# Designing a minibinder against a Lactobacillus Rgg-family regulator

The target was the HTH-type transcriptional regulator Rgg C-terminal domain-containing protein from Lactobacillus.

Target sequence: MITESELSEKNKENQNLIADGLLELLNPDKSDQKIREEIKKKIFEIPKFNSTKFMLYCNSMRFYSSADNEAIVRKIIEKYQVRESMLVKKSLFSLAINVLVLSIEENKFENIDFANKVPTNPDIFFYKSAMTFFTYFIQYKKNQDKSALQYCDTIIKSFCLVGMPEYGEELQKFKDKYK

Starting binder sequence: SNYFNFPLDLIFYIEGIDNVIKSDSLSPGLKSMFKELKEAIKKYAKKHGLDEDEPLFIDEELVKALEKVVLKYKN

The two are predicted to dock like this:
Amino acid sequence: MITESELSEKNKENQNLIADGLLELLNPDKSDQKIREEIKKKIFEIPKFNSTKFMLYCNSMRFYSSADNEAIVRKIIEKYQVRESMLVKKSLFSLAINVLVLSIEENKFENIDFANKVPTNPDIFFYKSAMTFFTYFIQYKKNQDKSALQYCDTIIKSFCLVGMPEYGEELQKFKDKYK
Amino acid sequence: SNYFNFPLDLIFYIEGIDNVIKSDSLSPGLKSMFKELKEAIKKYAKKHGLDEDEPLFIDEELVKALEKVVLKYKN
């Protein structure tokens, strides 16, 4: 039986670890590998893949290798694609986009085809446009396809046209950095 | 710095935070922290005329606001 004192101390330790993990996400230039490994261990120890584990994983994907993220996200997509609330749809697209982004940052372009695995959702302009951008960017990097880069420029312009210029600016920064 | 997190990570925080707050496995301190994080994100969105239900860009202002909340709950 755990005493109230031991439970309170365990709760403070968890609170400090989660707080450190959030600070790590917010300030990636101050990378602390020990904190990253502790967070990944804590997520792994959650016995059920529930909304808490899902949320913690989504927020810590930078702590995993690109290969680990690809494997984990494929399993999540396979598990959830049958029942699709709007929250689940946004979540699946976000996970897939994050895998593509992290793969580009690691300069790894092998056979990552998450766009075809995520259920089609024509009503979510942001997510579909972002997914398409990163898919064409990978085609450009992988195949030296300059037409694919021009499609990325078109998507950036479309964000600006529809009143979302801050996302266009971030995609432009990403393109310039990794081109 | 090679930092580019598409802001979707924080958008999950808004929609997922309510589910986390409802969790019986979180300490009162963590629930309070996530409630304050949610309010900080809402305040930022309102200040900049943004829809809190759409993805939010993570910029330096938002990072600092979230850091301020997190640091309250460390220790």

All structures and changes in binding described here came from computation, not from measurement.

## The third helix and its surroundings

Round 1 tested E67L in the binder's third helix, where the glutamate lay against target L23 and L26 and hydrogen-bonded to N27. The predicted effect was strongly negative. No reliable binding pose emerged, so there were no new contacts to explain the loss.

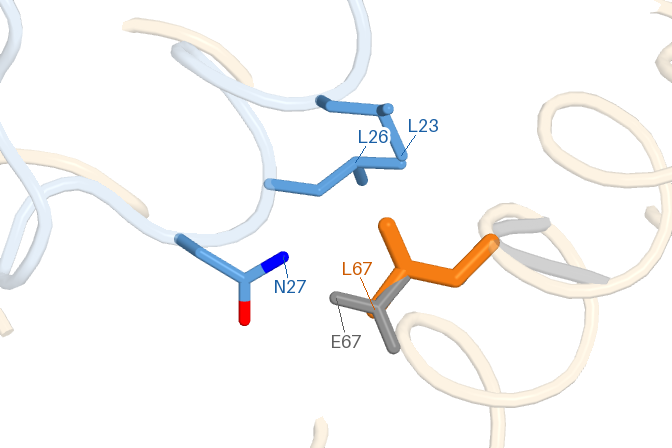
E67L laid onto the earlier pose beside target L23, L26 and N27, with the old side chain gray, the new one orange and target residues blue. The close-ups each come from a single predicted structure, whose polar contacts are dashed; the text goes by what most predictions agree on, which may be fewer bonds.

Round 2 replaced the same glutamate with serine, E67S. Predicted binding was essentially unchanged, and the parent sequence was kept. Serine only grazed those target residues, and binder Y3 left target R62. The glutamate's contacts therefore seemed dispensable, and their loss was unlikely to explain the leucine result.

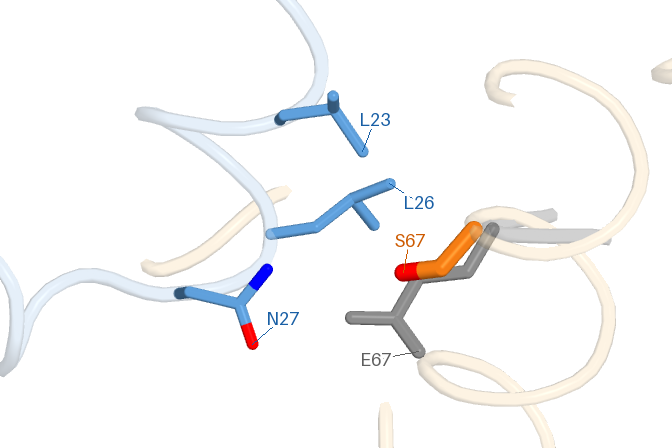
E67S beside target L23, L26 and N27.

Round 3 combined F4H, F57V, V70L and K74E. On the target, F4 had touched F134 and F174 and made a backbone hydrogen bond to R62, F57 had touched E170, V70 had rested on A19, L22 and L23, and K74 had formed a salt bridge with D20. The variant scored far below the parent sequence and had no dependable pose. Placing a negative charge near target D20 was one plausible cause among several.

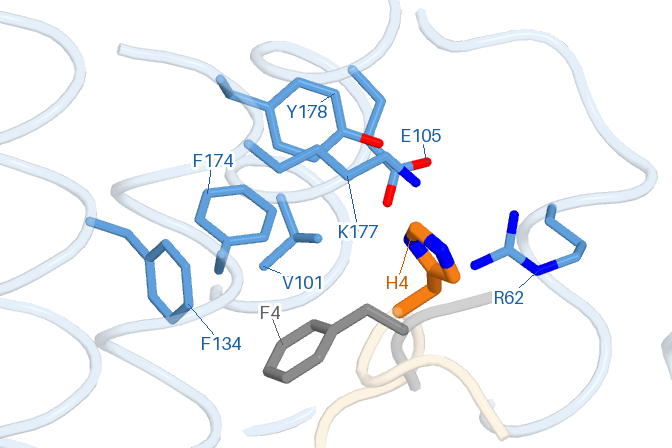
F4H with target residues including R62, F134 and F174.

## The first helix and the loops

Round 4 made I17L in the first helix, at a residue with no consistent target contact. This design was predicted to bind much better and became the parent sequence. L17 reached target M55, which binder V20 had previously touched, and the pose shifted. Binder N5 gained a hydrogen bond to target N59, and the P7 backbone gained one to S94, although some contacts with target Y167 and E170 were lost. Leucine branches farther from the backbone than isoleucine and favors helices more, which may have helped the helix settle against M55.

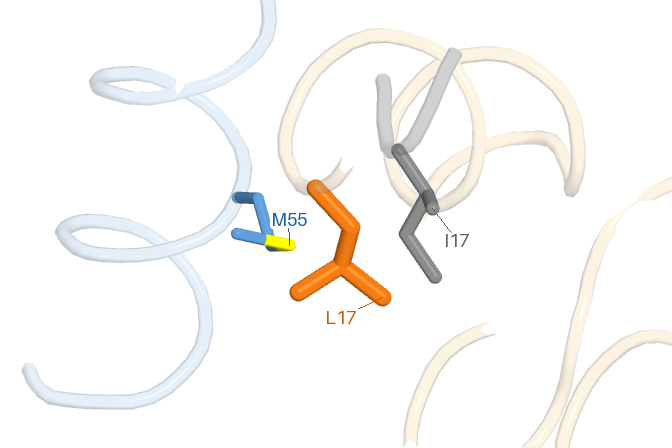
I17L beside target M55.

Round 5 brought together N5Q, F12P, I58L and E60K. N5 had hydrogen-bonded to target N59 and N98, F12 had lain against S51, F54, L87 and S91, I58 had brushed N59, and E60 had no lasting contact. The predicted effect was positive, and all four were carried forward. Q5 both bonded to and leaned on target N59, P12 kept only L87, and positions 58 and 60 stayed peripheral. Proline often suits the start of a helix, but this round could not assign the gain to any one substitution.

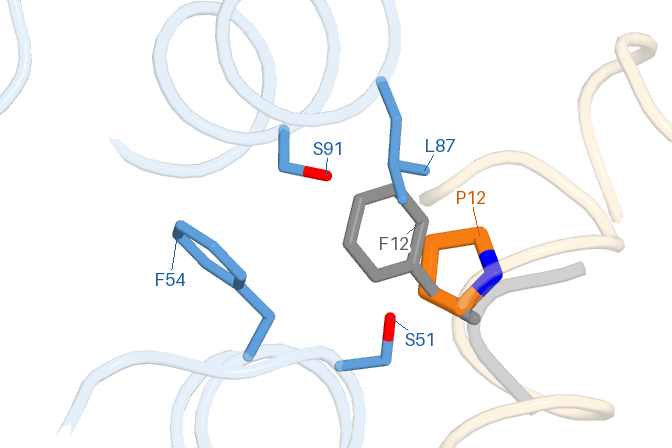
F12P among target S51, F54, L87 and S91.

Round 6 tried L8D in the N-terminal loop, where leucine now sat against target F54, C58 and S91. It scored below the parent sequence. Aspartate hydrogen-bonded to S91 but gave up F54 and C58. The new bond probably could not repay the lost hydrophobic contact and the cost of partly burying a charge.

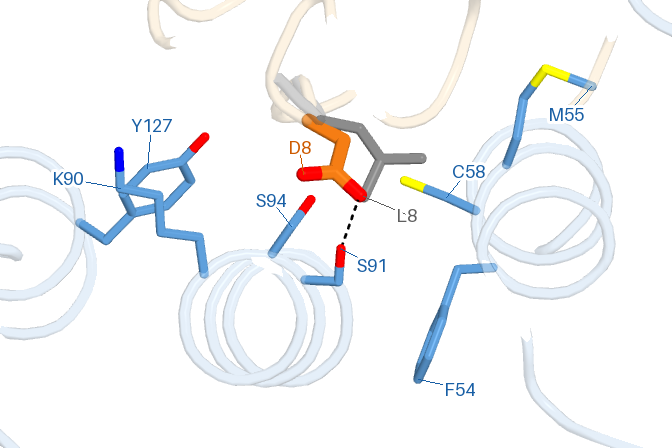
L8D with target residues including F54, C58 and S91.

Round 7 introduced N2D, D51N and E54S. Only N2 had a steady target contact, a backbone hydrogen bond to K177. The variant was predicted to bind better and became the parent sequence. D2 merely skimmed target D29, and the other two positions still had no regular partner. Elsewhere, binder F4 gained target Y167 and L171, and P7 gained F126. The benefit may have come indirectly, through a better-seated loop.

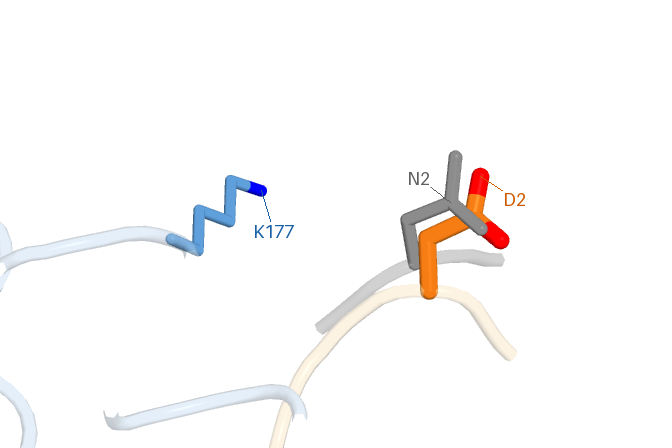
N2D near target K177.

Round 8 tested L58S, at a loop leucine that hardly reached target N59. The predicted effect was large and negative. Serine made no steady contact, the pose moved, and binder F4 and Q5 lost their hydrogen bonds to target R62 and N59. Since the leucine contributed so little directly, it more likely supported the binder's own structure.

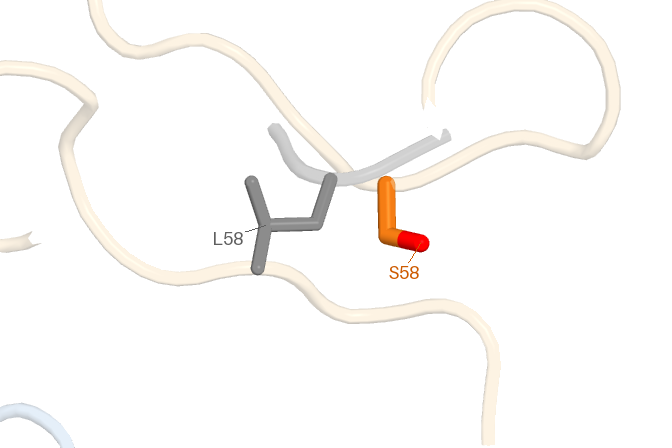
L58S, with the old binder laid onto the new pose and no target residue near enough to draw.

## The N-terminal loop and neighboring sites

Round 9 combined F6R, L8E, P12M and E67K. F6 had nestled among target S94, I97, F126, Y127, A130 and Y167, with its backbone bonded to N98. L8 had touched F54, C58 and S91, P12 had touched L87, and E67 had touched L23 and L26. Predicted binding was much worse. R6 made only glancing contacts and E8 kept just C58, whereas M12 and K67 retained their partners. The charges introduced at hydrophobic positions 6 and 8 were the likeliest culprits, though neither was isolated here.

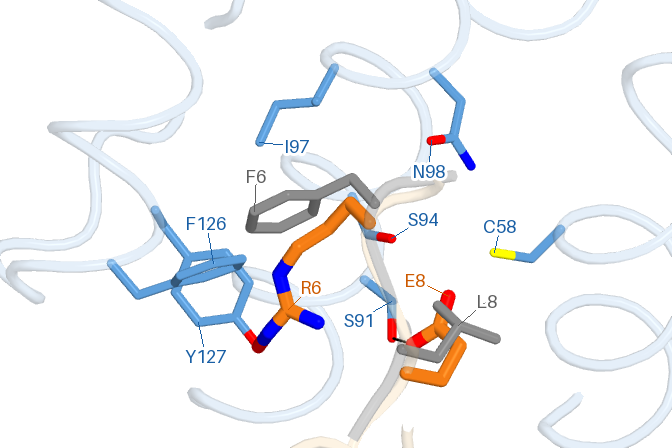
F6R and L8E with target residues including C58, I97, F126 and Y127.

Round 10 made Y3R, F4V and L30F. Y3 had rested on target R62, and L30 on Q15 and I18. F4 had contacted V101, F134, Y167, E170 and L171, besides its backbone bond to R62. The design scored far below the parent sequence. In a shifted pose, R3 bonded to the backbone of target L26, F30 added A19, and V4 touched only F174. Valine may have been too small to fill the phenylalanine's site, though the other substitutions could have contributed.

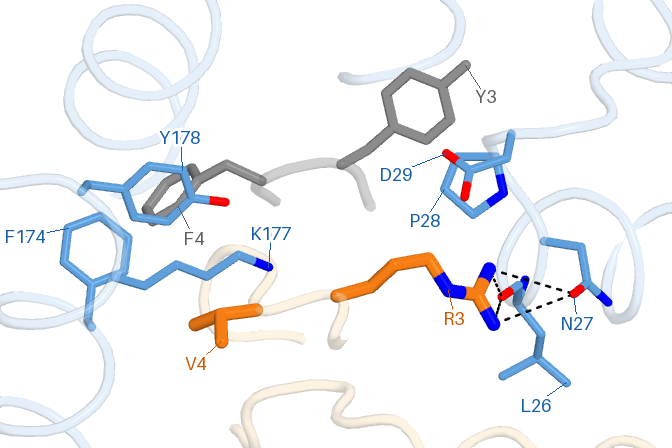
F4V and Y3R near target L26, P28 and F174, with the old binder laid onto the new pose.

Round 11 tested Q5N, restoring the original residue where glutamine hydrogen-bonded to target N59. The predicted effect was negative. Asparagine kept that bond and added bonds to target N98 and the C58 backbone, but binder F4 lost Y167 and L171, and F6 lost Y167. The shorter side chain may have drawn the loop away from its hydrophobic partners. This also suggested that N5Q had contributed in round 5.

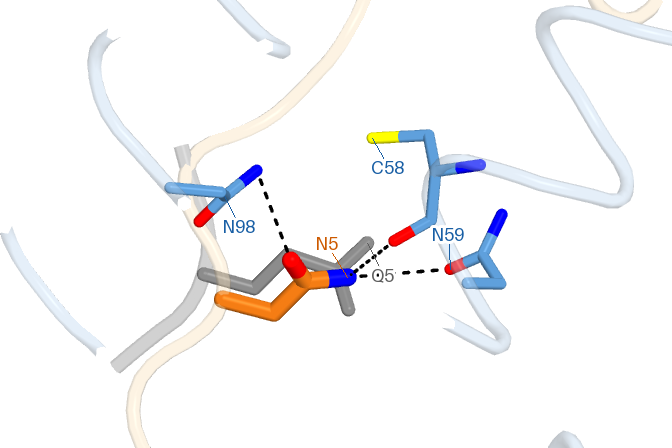
Q5N beside target C58, N59 and N98.

Round 12 combined P12A, G16A and P55V. P12 had touched target L87, the G16 backbone had bonded to T52, and P55 had touched F126. The variant was predicted to bind worse. A12 scarcely reached L87, while A16 added S51 and M55, and V55 added Y167. Binder F4 and F6 lost the same contacts as in round 11, which possibly outweighed the additions.

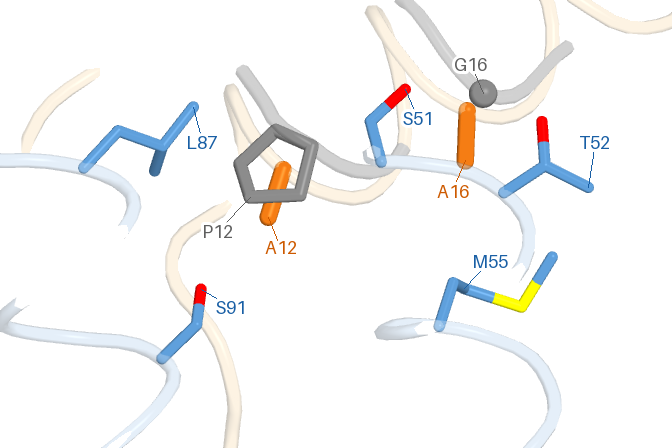
G16A and P12A near target S51, T52, M55, L87 and S91.

Round 13 tried P7N, L8F, E67M and V70T. P7 had touched target F126 and made a backbone bond to S94, and L8 had lain against F54, C58 and S91. E67 and V70 had covered the target patch formed by A19, L22, L23 and L26. The result scored well below the parent sequence, a large drop. N7 traded the proline's contacts for a bond to target N59, while the other three kept their partners. Binder F4 and F6 again left Y167. Losing proline's rigidity or crowding position 8 might have disturbed the loop.

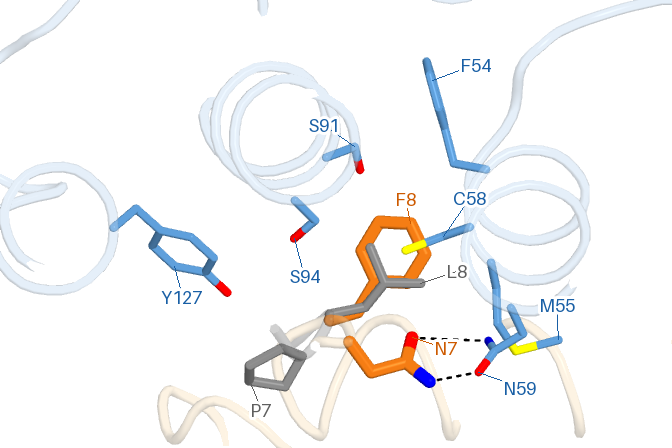
L8F and P7N with target residues including F54, C58, N59 and S94.

Round 14 made F6S alone, removing the ring from the target pocket around I97, F126, Y127 and A130. The predicted effect was strongly negative. Serine barely reached Y127, the pose changed, and binder F4, P7 and L8 lost contacts with target R62, S94 and F54, respectively. The ring appeared to anchor the whole loop.

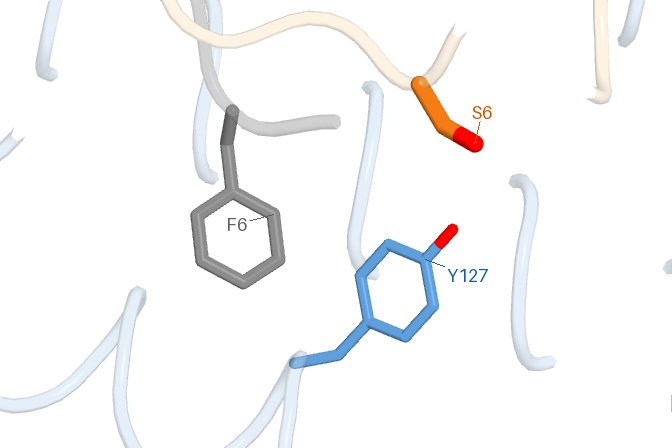
F6S near target Y127, with the old binder laid onto the new pose.

Round 15 combined F4R, Q5T, L58K and Y73H. F4 had occupied the target site around F134 and L171, Q5 had bonded to N59, L58 had grazed N59, and the Y73 backbone had bonded to Q15. This design was predicted to bind far worse. The pose shifted, leaving R4 and T5 with faint contacts and K58 with no steady one. H73 kept its backbone bond, which needs no particular side chain. Placing charges at positions 4 and 58 probably hurt, although their effects could not be separated from the rest.

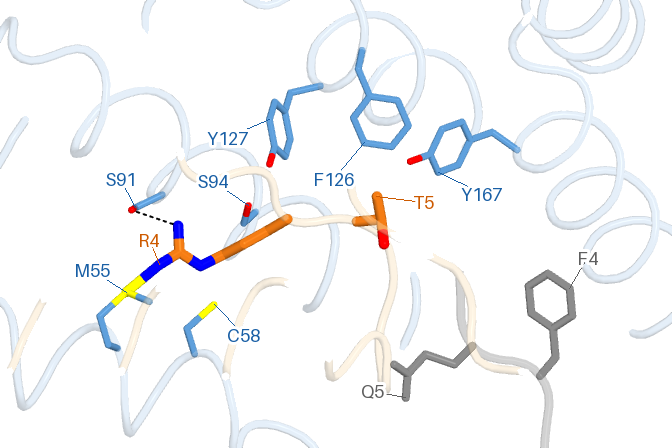
F4R and Q5T with target residues including C58, F126 and Y167, with the old binder laid onto the new pose.

## The first helix at target T52

Round 16 tested G16V, where the glycine backbone hydrogen-bonded to target T52. It scored below the parent sequence. Valine touched target S51, T52 and M55, but the backbone bond disappeared, as did the contacts of binder L17 with M55 and F6 with Y167. The added bulk probably held the helix away from the target.

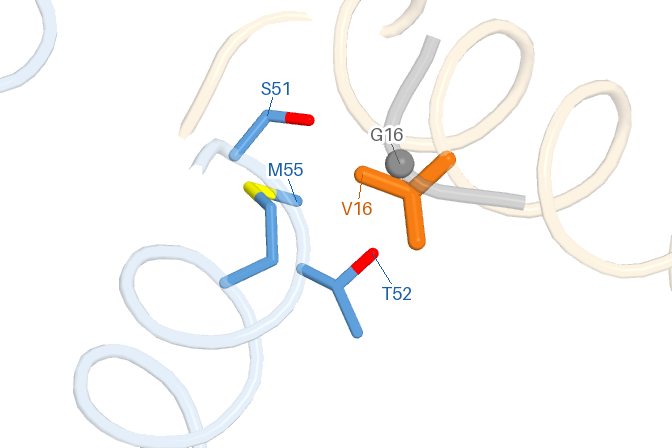
G16V beside target S51, T52 and M55.

## The overall interface

The best design was the one from round 7, carrying N2D, N5Q, F12P, I17L, D51N, E54S, I58L and E60K. It was predicted to bind much better than the starting binder, with a confidently modelled interface.

Final sequence: SDYFQFPLDLIPYIEGLDNVIKSDSLSPGLKSMFKELKEAIKKYAKKHGLNEDSPLFLDKELVKALEKVVLKYKN

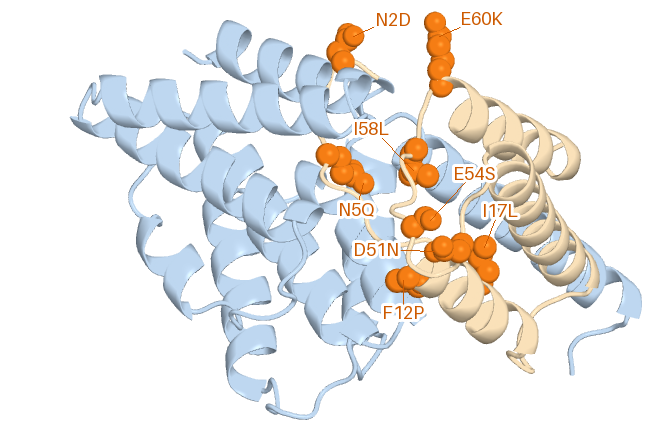
The final complex, with the target pale blue, the binder pale orange and side chains that differ from the start as orange spheres.

The predictions favored an N-terminal binder loop anchored by hydrophobic side chains: phenylalanine at 6 against target I97, F126 and Y127, and leucine at 8 against F54 and C58. Phenylalanine at 4, against target F134, Y167 and L171, and proline at 7 also looked worth keeping, though they were only changed alongside other residues. Glutamine was preferred to asparagine at 5, facing target N59.

In the first helix, the models favored glycine at 16 beside target T52 and leucine at 17 against M55. Position 58 appeared to need a hydrophobic residue despite its minimal target contact. The third helix covered target L22, L23 and L26 with V63, L66, V70 and L71, while binder K74 paired with target D20. Position 67 accepted glutamate or serine, but not leucine.

The predictions argued against charged or small polar residues at the hydrophobic anchors, bulk at position 16, and extra hydrogen bonds gained at the expense of the loop's hydrophobic contacts.